# Mutating a nanobody against the UPF0122 protein HXK80_08675

The target was the UPF0122 protein HXK80_08675 from a Lachnospiraceae bacterium: MDGIIDLGRLYDFYGELLTVHQRQIYEAAVYEDLSLNEIAKENGITKQGVHDLIRRCTRTMEAYEEKLHMIERFQRLQALCEETSTLCQDASLSREELAAGTEEKLQLMLQAISQD

The starting nanobody, numbered sequentially along its chain: QVQLQESGGGLVQAGGSLRLSCAASGRIGVNSLVGWFRKAPGKEREFVAAIHWFLGYIYYADSVKGRFAFSRDNAKNTVYLQMNSLKPEDTAVYYCVAIRLLGSRFGPPRYTPYWGQGTQVTVSS

Co-folded model of the target and the binder:
Amino acid sequence: MDGIIDLGRLYDFYGELLTVHQRQIYEAAVYEDLSLNEIAKENGITKQGVHDLIRRCTRTMEAYEEKLHMIERFQRLQALCEETSTLCQDASLSREELAAGTEEKLQLMLQAISQD
Amino acid sequence: QVQLQESGGGLVQAGGSLRLSCAASGRIGVNSLVGWFRKAPGKEREFVAAIHWFLGYIYYADSVKGRFAFSRDNAKNTVYLQMNSLKPEDTAVYYCVAIRLLGSRFGPPRYTPYWGQGTQVTVSS
Repeated sequence: MDGIIDLGRLYDFYGELLTVHQRQIYEAAVYEDLSLNEIAKENGITKQGVHDLIRRCTRTMEAYEEKLHMIERFQRLQALCEETSTLCQDASLSREELAAGTEEKLQLMLQAISQD
Repeated sequence: QVQLQESGGGLVQAGGSLRLSCAASGRIGVNSLVGWFRKAPGKEREFVAAIHWFLGYIYYADSVKGRFAFSRDNAKNTVYLQMNSLKPEDTAVYYCVAIRLLGSRFGPPRYTPYWGQGTQVTVSS
């Protein structure tokens, strides 16, 4: 199920850019797993109001990801770290092979940090 | 909590069509997926199709794209899977599922699935 949008992941990276009220509503959805009806009741507002707030916040955070790519870069770095750990655990590699493979992974990590 | 009831399975000849229904009762969270997995004998459960409950985006497994169509009726709180051009490989028990996508900050995603009882789909050659 690759490519599925997870509102919690967007919030993890960009939620601090929302207002206090927006964060309270959004966290109810992504950390407390509430329905629109439950969030509306808890906050004394309409379901449409909750829906519109969450959708607007989601679009805002998606726009930040389109410009900053923080989620993408974090995921790429995490994968490179896991690959490097696998290299270090591979007893079949010579010292030269390990050094070359590790250097390659480090260069890819530097590119991910520099947006290259 | 959610309760899921599947219907619409059966026996059909290759090339035929079936429509599965899944009626949901109870509450579905904003950051949830609702959809279908299938289990064939000797295979692990396989994703088929799902909708993000809030966003409305529909996702398909590559093996069913173009043949299966997912839809939702919000008034009835029901999702449907229209299965066309069925193949013997599509034979399986089809499970409706609701999956809660819980935030985990920078850790691995946390999924909490709730499964229906399943409905048998058999495609004869």

Every structure and binding outcome described here was predicted by computation, and none was measured.

1. Leucine in place of Phe106, in the binder's CDR3, made no difference to predicted binding relative to the starting design, the first template. The phenylalanine had rested against target Phe13 and Phe74. Leucine kept Phe13 and lost Phe74, but it also touched target Asp12 and hydrogen-bonded to it through its own backbone, while binder Arg105 stopped packing there. A smaller hydrophobic side chain apparently sufficed beside this aromatic patch. The template was unchanged.

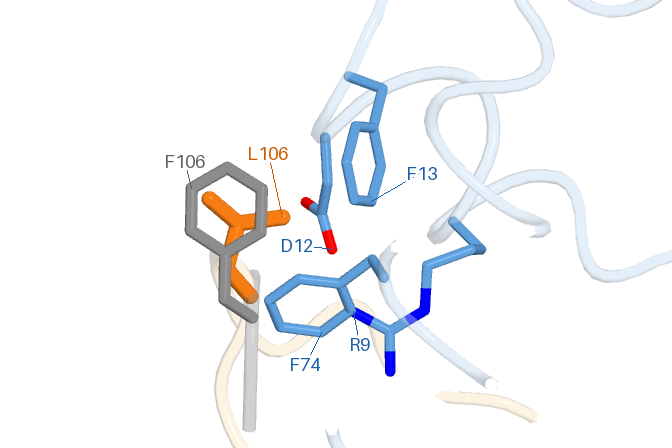
Leucine in place of Phe106 near target Arg9, Asp12, Phe13 and Phe74, with the old side chain gray, the new one orange and target residues blue. Here and below, any dashes link polar atoms that lie close in one sampled model; the text counts only contacts that most of the models share.

2. With glycine in place of Tyr59 in CDR2 and threonine in place of Ile99 in CDR3, predicted binding worsened greatly. Tyr59 had lain against target Ile4 and hydrogen-bonded to the backbone of Ile5, whereas Ile99 had only grazed target Met1. The variant could not be placed reliably on the target. Removing the tyrosine's grip on this loop was a plausible cause, but the two mutations were not separated, and neither was kept.

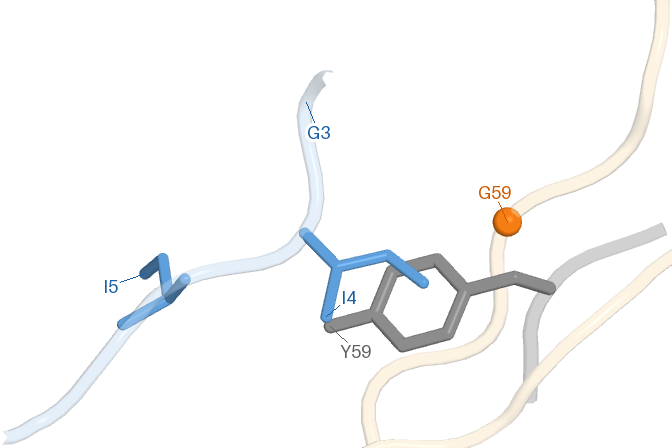
Glycine in place of Tyr59, with target Gly3, Ile4 and Ile5.

3. A variant with alanine in place of Leu55, in CDR2, performed about like the template in the predictions. Leucine had covered target Ile5 and Leu7, and alanine reached only Ile5. Binder Phe54 picked up Leu7, though it lost its backbone hydrogen bond to target Arg55, and binder His52 picked up Ile5. These neighbors may have made up for the missing hydrophobic bulk. Leucine stayed.

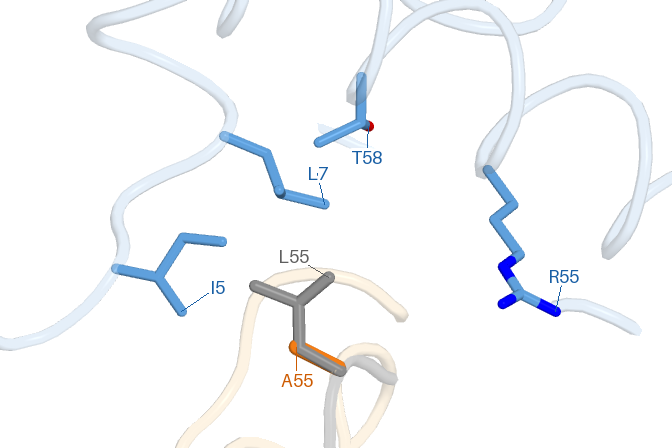
Alanine in place of Leu55, with target Ile5, Leu7, Arg55 and Thr58.

4. Tryptophan in place of Phe54, in CDR2, gave a much looser predicted binder than the template. The phenylalanine had nestled among target Leu36, His51, Ile54 and Arg55, all on helices, with its backbone hydrogen-bonded to Arg55. No dependable binding arrangement emerged for the variant. Both side chains are aromatic, so the likely problem was fitting the larger double ring into a snug site. The mutation was discarded.

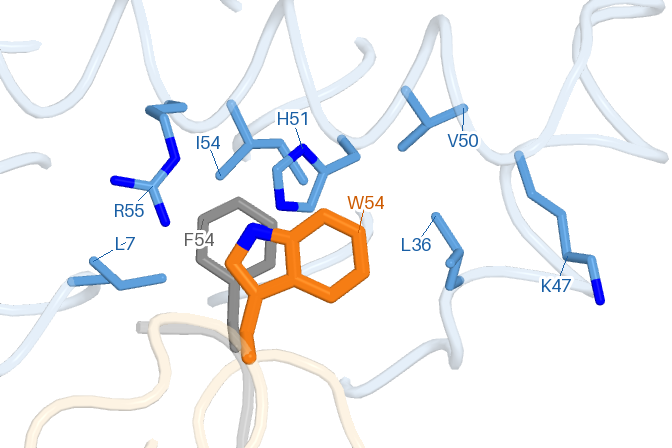
Tryptophan in place of Phe54, with target Leu7, Leu36, Lys47, Val50, His51, Ile54 and Arg55.

5. With methionine in place of Tyr59, in CDR2, modelled binding dropped. Methionine preserved the packing on target Ile4 but, lacking a hydroxyl, lost the hydrogen bond to the Ile5 backbone. Binder Asn31 also lost its bond to target Asp6, and binder Leu33 and Leu55 let go of Ile4 and Ile5, respectively. This suggested that the tyrosine steadied the target loop in a way that hydrophobic contact alone could not. The template kept Tyr59.

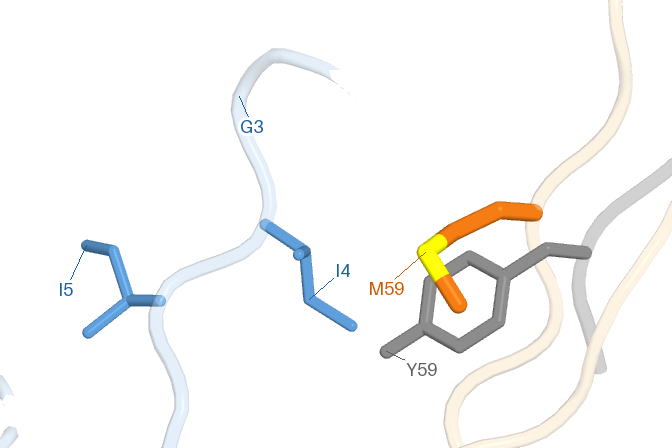
Methionine in place of Tyr59, with target Gly3, Ile4 and Ile5.

6. Arginine in place of Tyr57, in CDR2, made predicted binding stronger. The tyrosine had leaned on target Ile5, whereas the long, positively charged arginine formed a salt bridge with Glu62 on a target helix. That pairing seemed to outweigh losses elsewhere, including binder Arg27's salt bridge with target Glu38 and binder Val30's backbone bond with target Leu34. This variant became the template.

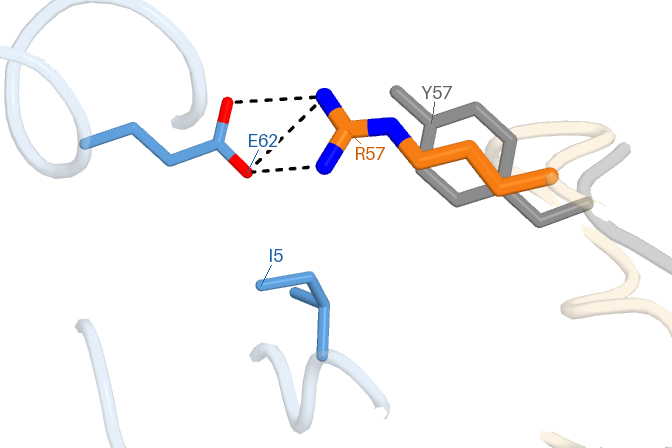
Arginine in place of Tyr57, with target Ile5 and Glu62.

7. With glycine in place of Arg27, in CDR1, predicted binding worsened. In the new template, Arg27 had turned to target Asp33, forming a salt bridge and a hydrogen bond to its backbone. Glycine could make neither and merely brushed target Ser35. Binder Val30 regained its bond with target Leu34, but the bridge from binder Arg57 to target Glu62 disappeared. Losing a positive charge beside an acidic loop probably contributed, and Arg27 was retained.

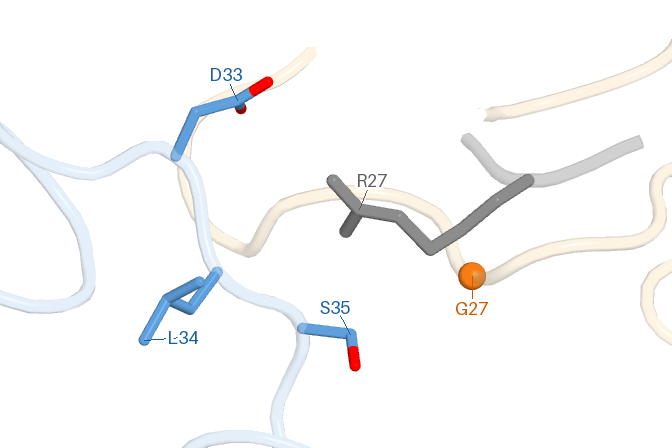
Glycine in place of Arg27, with target Asp33, Leu34 and Ser35.

8. A variant with lysine in place of Gly107, in CDR3, was predicted to perform much like the template. Glycine had scarcely reached target Arg9. Lysine hydrogen-bonded to that residue, but through its backbone, and binder Leu33 lost contact with target Met1. The added charge found no steady partner, which may explain why it brought no benefit. It was not carried forward.

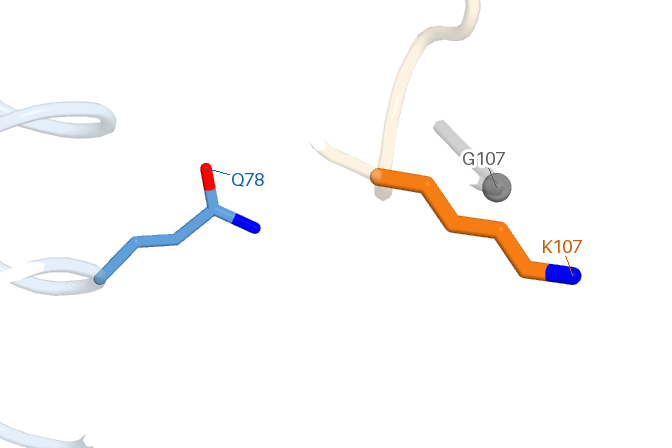
Lysine in place of Gly107, with target Gln78 and the old binder laid onto the new pose.

9. Glutamate in place of Arg110, in CDR3, gave a tighter predicted binder than the template. The arginine had only skimmed target Tyr31, and glutamate made no lasting contact with the target. Binder Arg100 recovered its packing on target Asp33. The contacts did not clearly explain the gain, although reversing the charge might have influenced how CDR3 sat. This variant became the template.

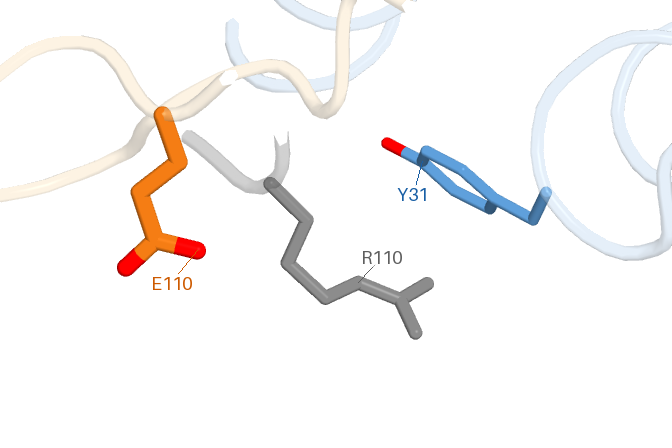
Glutamate in place of Arg110, with target Tyr31.

10. With phenylalanine in place of Asn31 in CDR1 and threonine in place of Tyr59 in CDR2, modelled binding fell steeply. Asn31 had hydrogen-bonded to target Asp6 and the Leu7 backbone while touching target Leu7 and Val30, and Tyr59 had held target Ile4 and Ile5. The variant had no trustworthy pose. A phenyl ring cannot replace an amide's hydrogen bonds, and threonine's hydroxyl has far less reach than tyrosine's, so either mutation could have been responsible. Both were dropped.

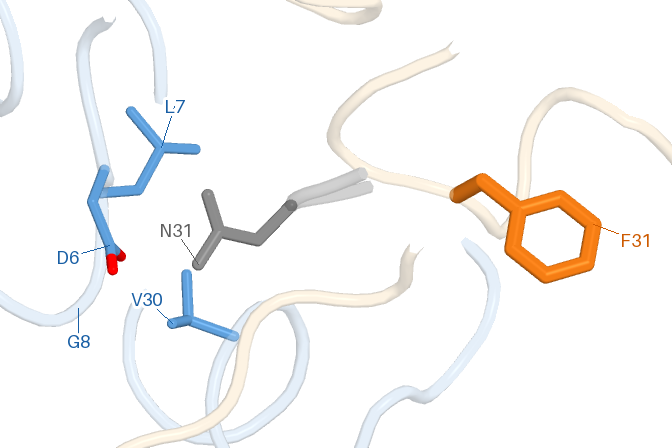
Phenylalanine in place of Asn31, with target Asp6, Leu7, Gly8 and Val30 and the variant laid onto the earlier design's pose.

11. Alanine in place of Arg27 in CDR1, together with isoleucine in place of Pro108 in CDR3, made predicted binding weaker. Alanine gave up the arginine's bonds to target Asp33 and only grazed Ser35 and Glu38. Proline had lightly touched target Gln78, and isoleucine had no steady partner. Binder Val30 gained contacts, while binder Gly103 lost its backbone bond to target Asp6. The result echoed glycine at position 27, though removing the rigid proline could also have mattered. The template stood.

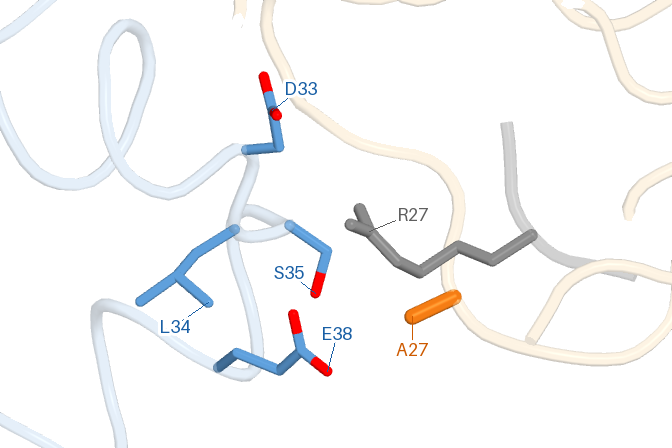
Alanine in place of Arg27, with target Asp33, Leu34, Ser35 and Glu38.

12. With phenylalanine in place of His52, in CDR2, predicted binding worsened sharply. Histidine had sat against target Leu7, whereas phenylalanine lay against the charged Asp6. Despite some new contacts in CDR1 and CDR3, binder Leu55 lost target Ile5, and binder Tyr59 lost its bond to the Ile5 backbone. A wholly nonpolar ring appeared to unsettle the hold on this target loop. His52 remained.

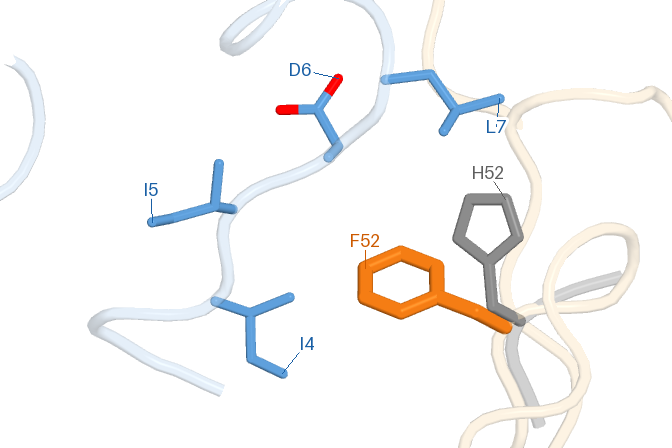
Phenylalanine in place of His52, with target Ile4, Ile5, Asp6 and Leu7.

13. A variant with phenylalanine in place of both Gly103 and Arg105, in CDR3, fell far short of the template in predicted binding. The Gly103 backbone had bonded to target Asp6, and Arg105 had rested on target Asp12. The new ring at 103 met target Arg9, Asp12 and Phe13, and the one at 105 met Phe13. The binder shifted, and its Ser104 lost a backbone bond to Asp12. Added packing seemingly could not replace the polar contacts, though neither mutation was tested alone. Neither was adopted.

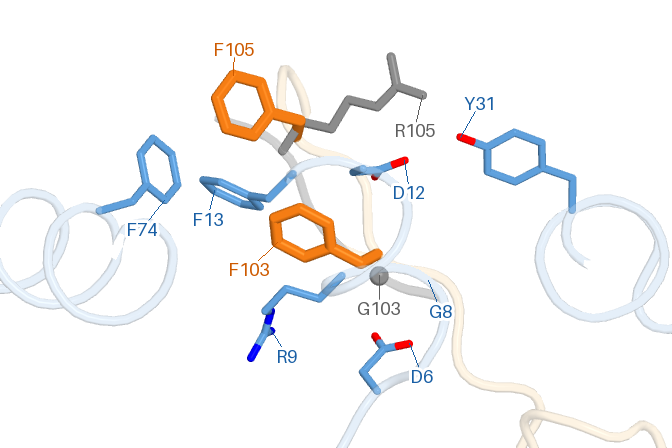
Phenylalanine in place of Gly103 and Arg105, with target Asp6, Gly8, Arg9, Asp12, Phe13, Tyr31 and Phe74.

14. Isoleucine in place of His52, in CDR2, gave a far looser predicted binder than the template. The contact with target Leu7 gave way to packing on Ile4 and Asp6, and the binder changed position. Its Leu55 left target Ile5, and its Arg27 stopped packing on target Asp33 and Ser35. With aromatic and branched hydrophobic replacements both faring badly, the site seemed to suit histidine's compact, polar ring. The template was kept.

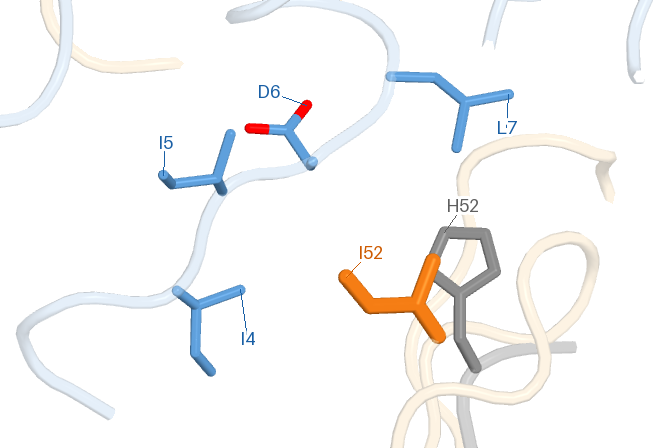
Isoleucine in place of His52, with target Ile4, Ile5, Asp6 and Leu7.

15. With tyrosine in place of Ser32 in CDR1 and isoleucine in place of Thr112 in CDR3, modelled binding rose. Serine had made no steady contact, but the longer tyrosine packed against target Asp33 and hydrogen-bonded to it. Position 112 had no stable target contact before or after, and binder Arg105 gained a bond to the backbone of target Asp12. The tyrosine offered the more visible explanation, but an indirect contribution from isoleucine could not be excluded. Both were carried forward.

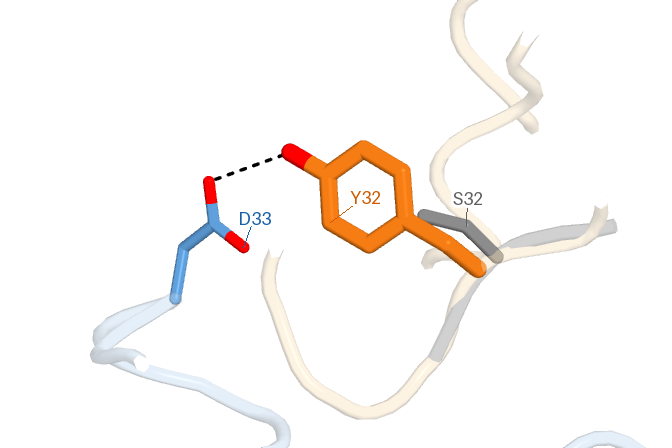
Tyrosine in place of Ser32, with target Asp33.

This last variant was the best design overall, combining Tyr32, Arg57, Glu110 and Ile112. It was predicted to bind far better than the starting nanobody, with a confidently modelled interface.

The final sequence: QVQLQESGGGLVQAGGSLRLSCAASGRIGVNYLVGWFRKAPGKEREFVAAIHWFLGRIYYADSVKGRFAFSRDNAKNTVYLQMNSLKPEDTAVYYCVAIRLLGSRFGPPEYIPYWGQGTQVTVSS

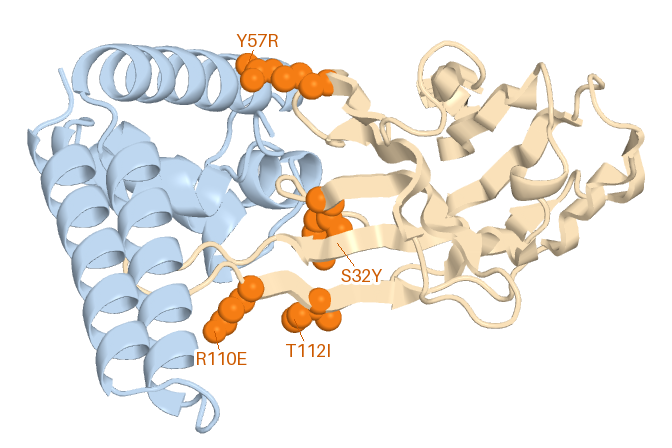
The whole final complex, with the target pale blue, the binder pale orange and the side chains that differ from the start as orange spheres.

The predictions favored a binder that held the target's Ile4 to Leu7 stretch with both packing and hydrogen bonds, using tyrosine at binder position 59, histidine at 52 and, less certainly, asparagine at 31. They favored phenylalanine at 54 for the site among target Leu36, His51, Ile54 and Arg55. Acidic target residues were best met by positive charges or hydrogen-bond donors: binder Arg57 for Glu62, binder Arg27, Arg100 and probably Tyr32 for Asp33, and the CDR3 backbone at 103 to 105 for Asp6 and Asp12. Glutamate at 110 was favored for unclear reasons, while 55, 106 and 107 each tolerated the substitution tried. The predictions argued against enlarging Phe54, making position 52 hydrophobic, shortening Arg27, replacing Tyr59, or putting aromatic rings at both 103 and 105.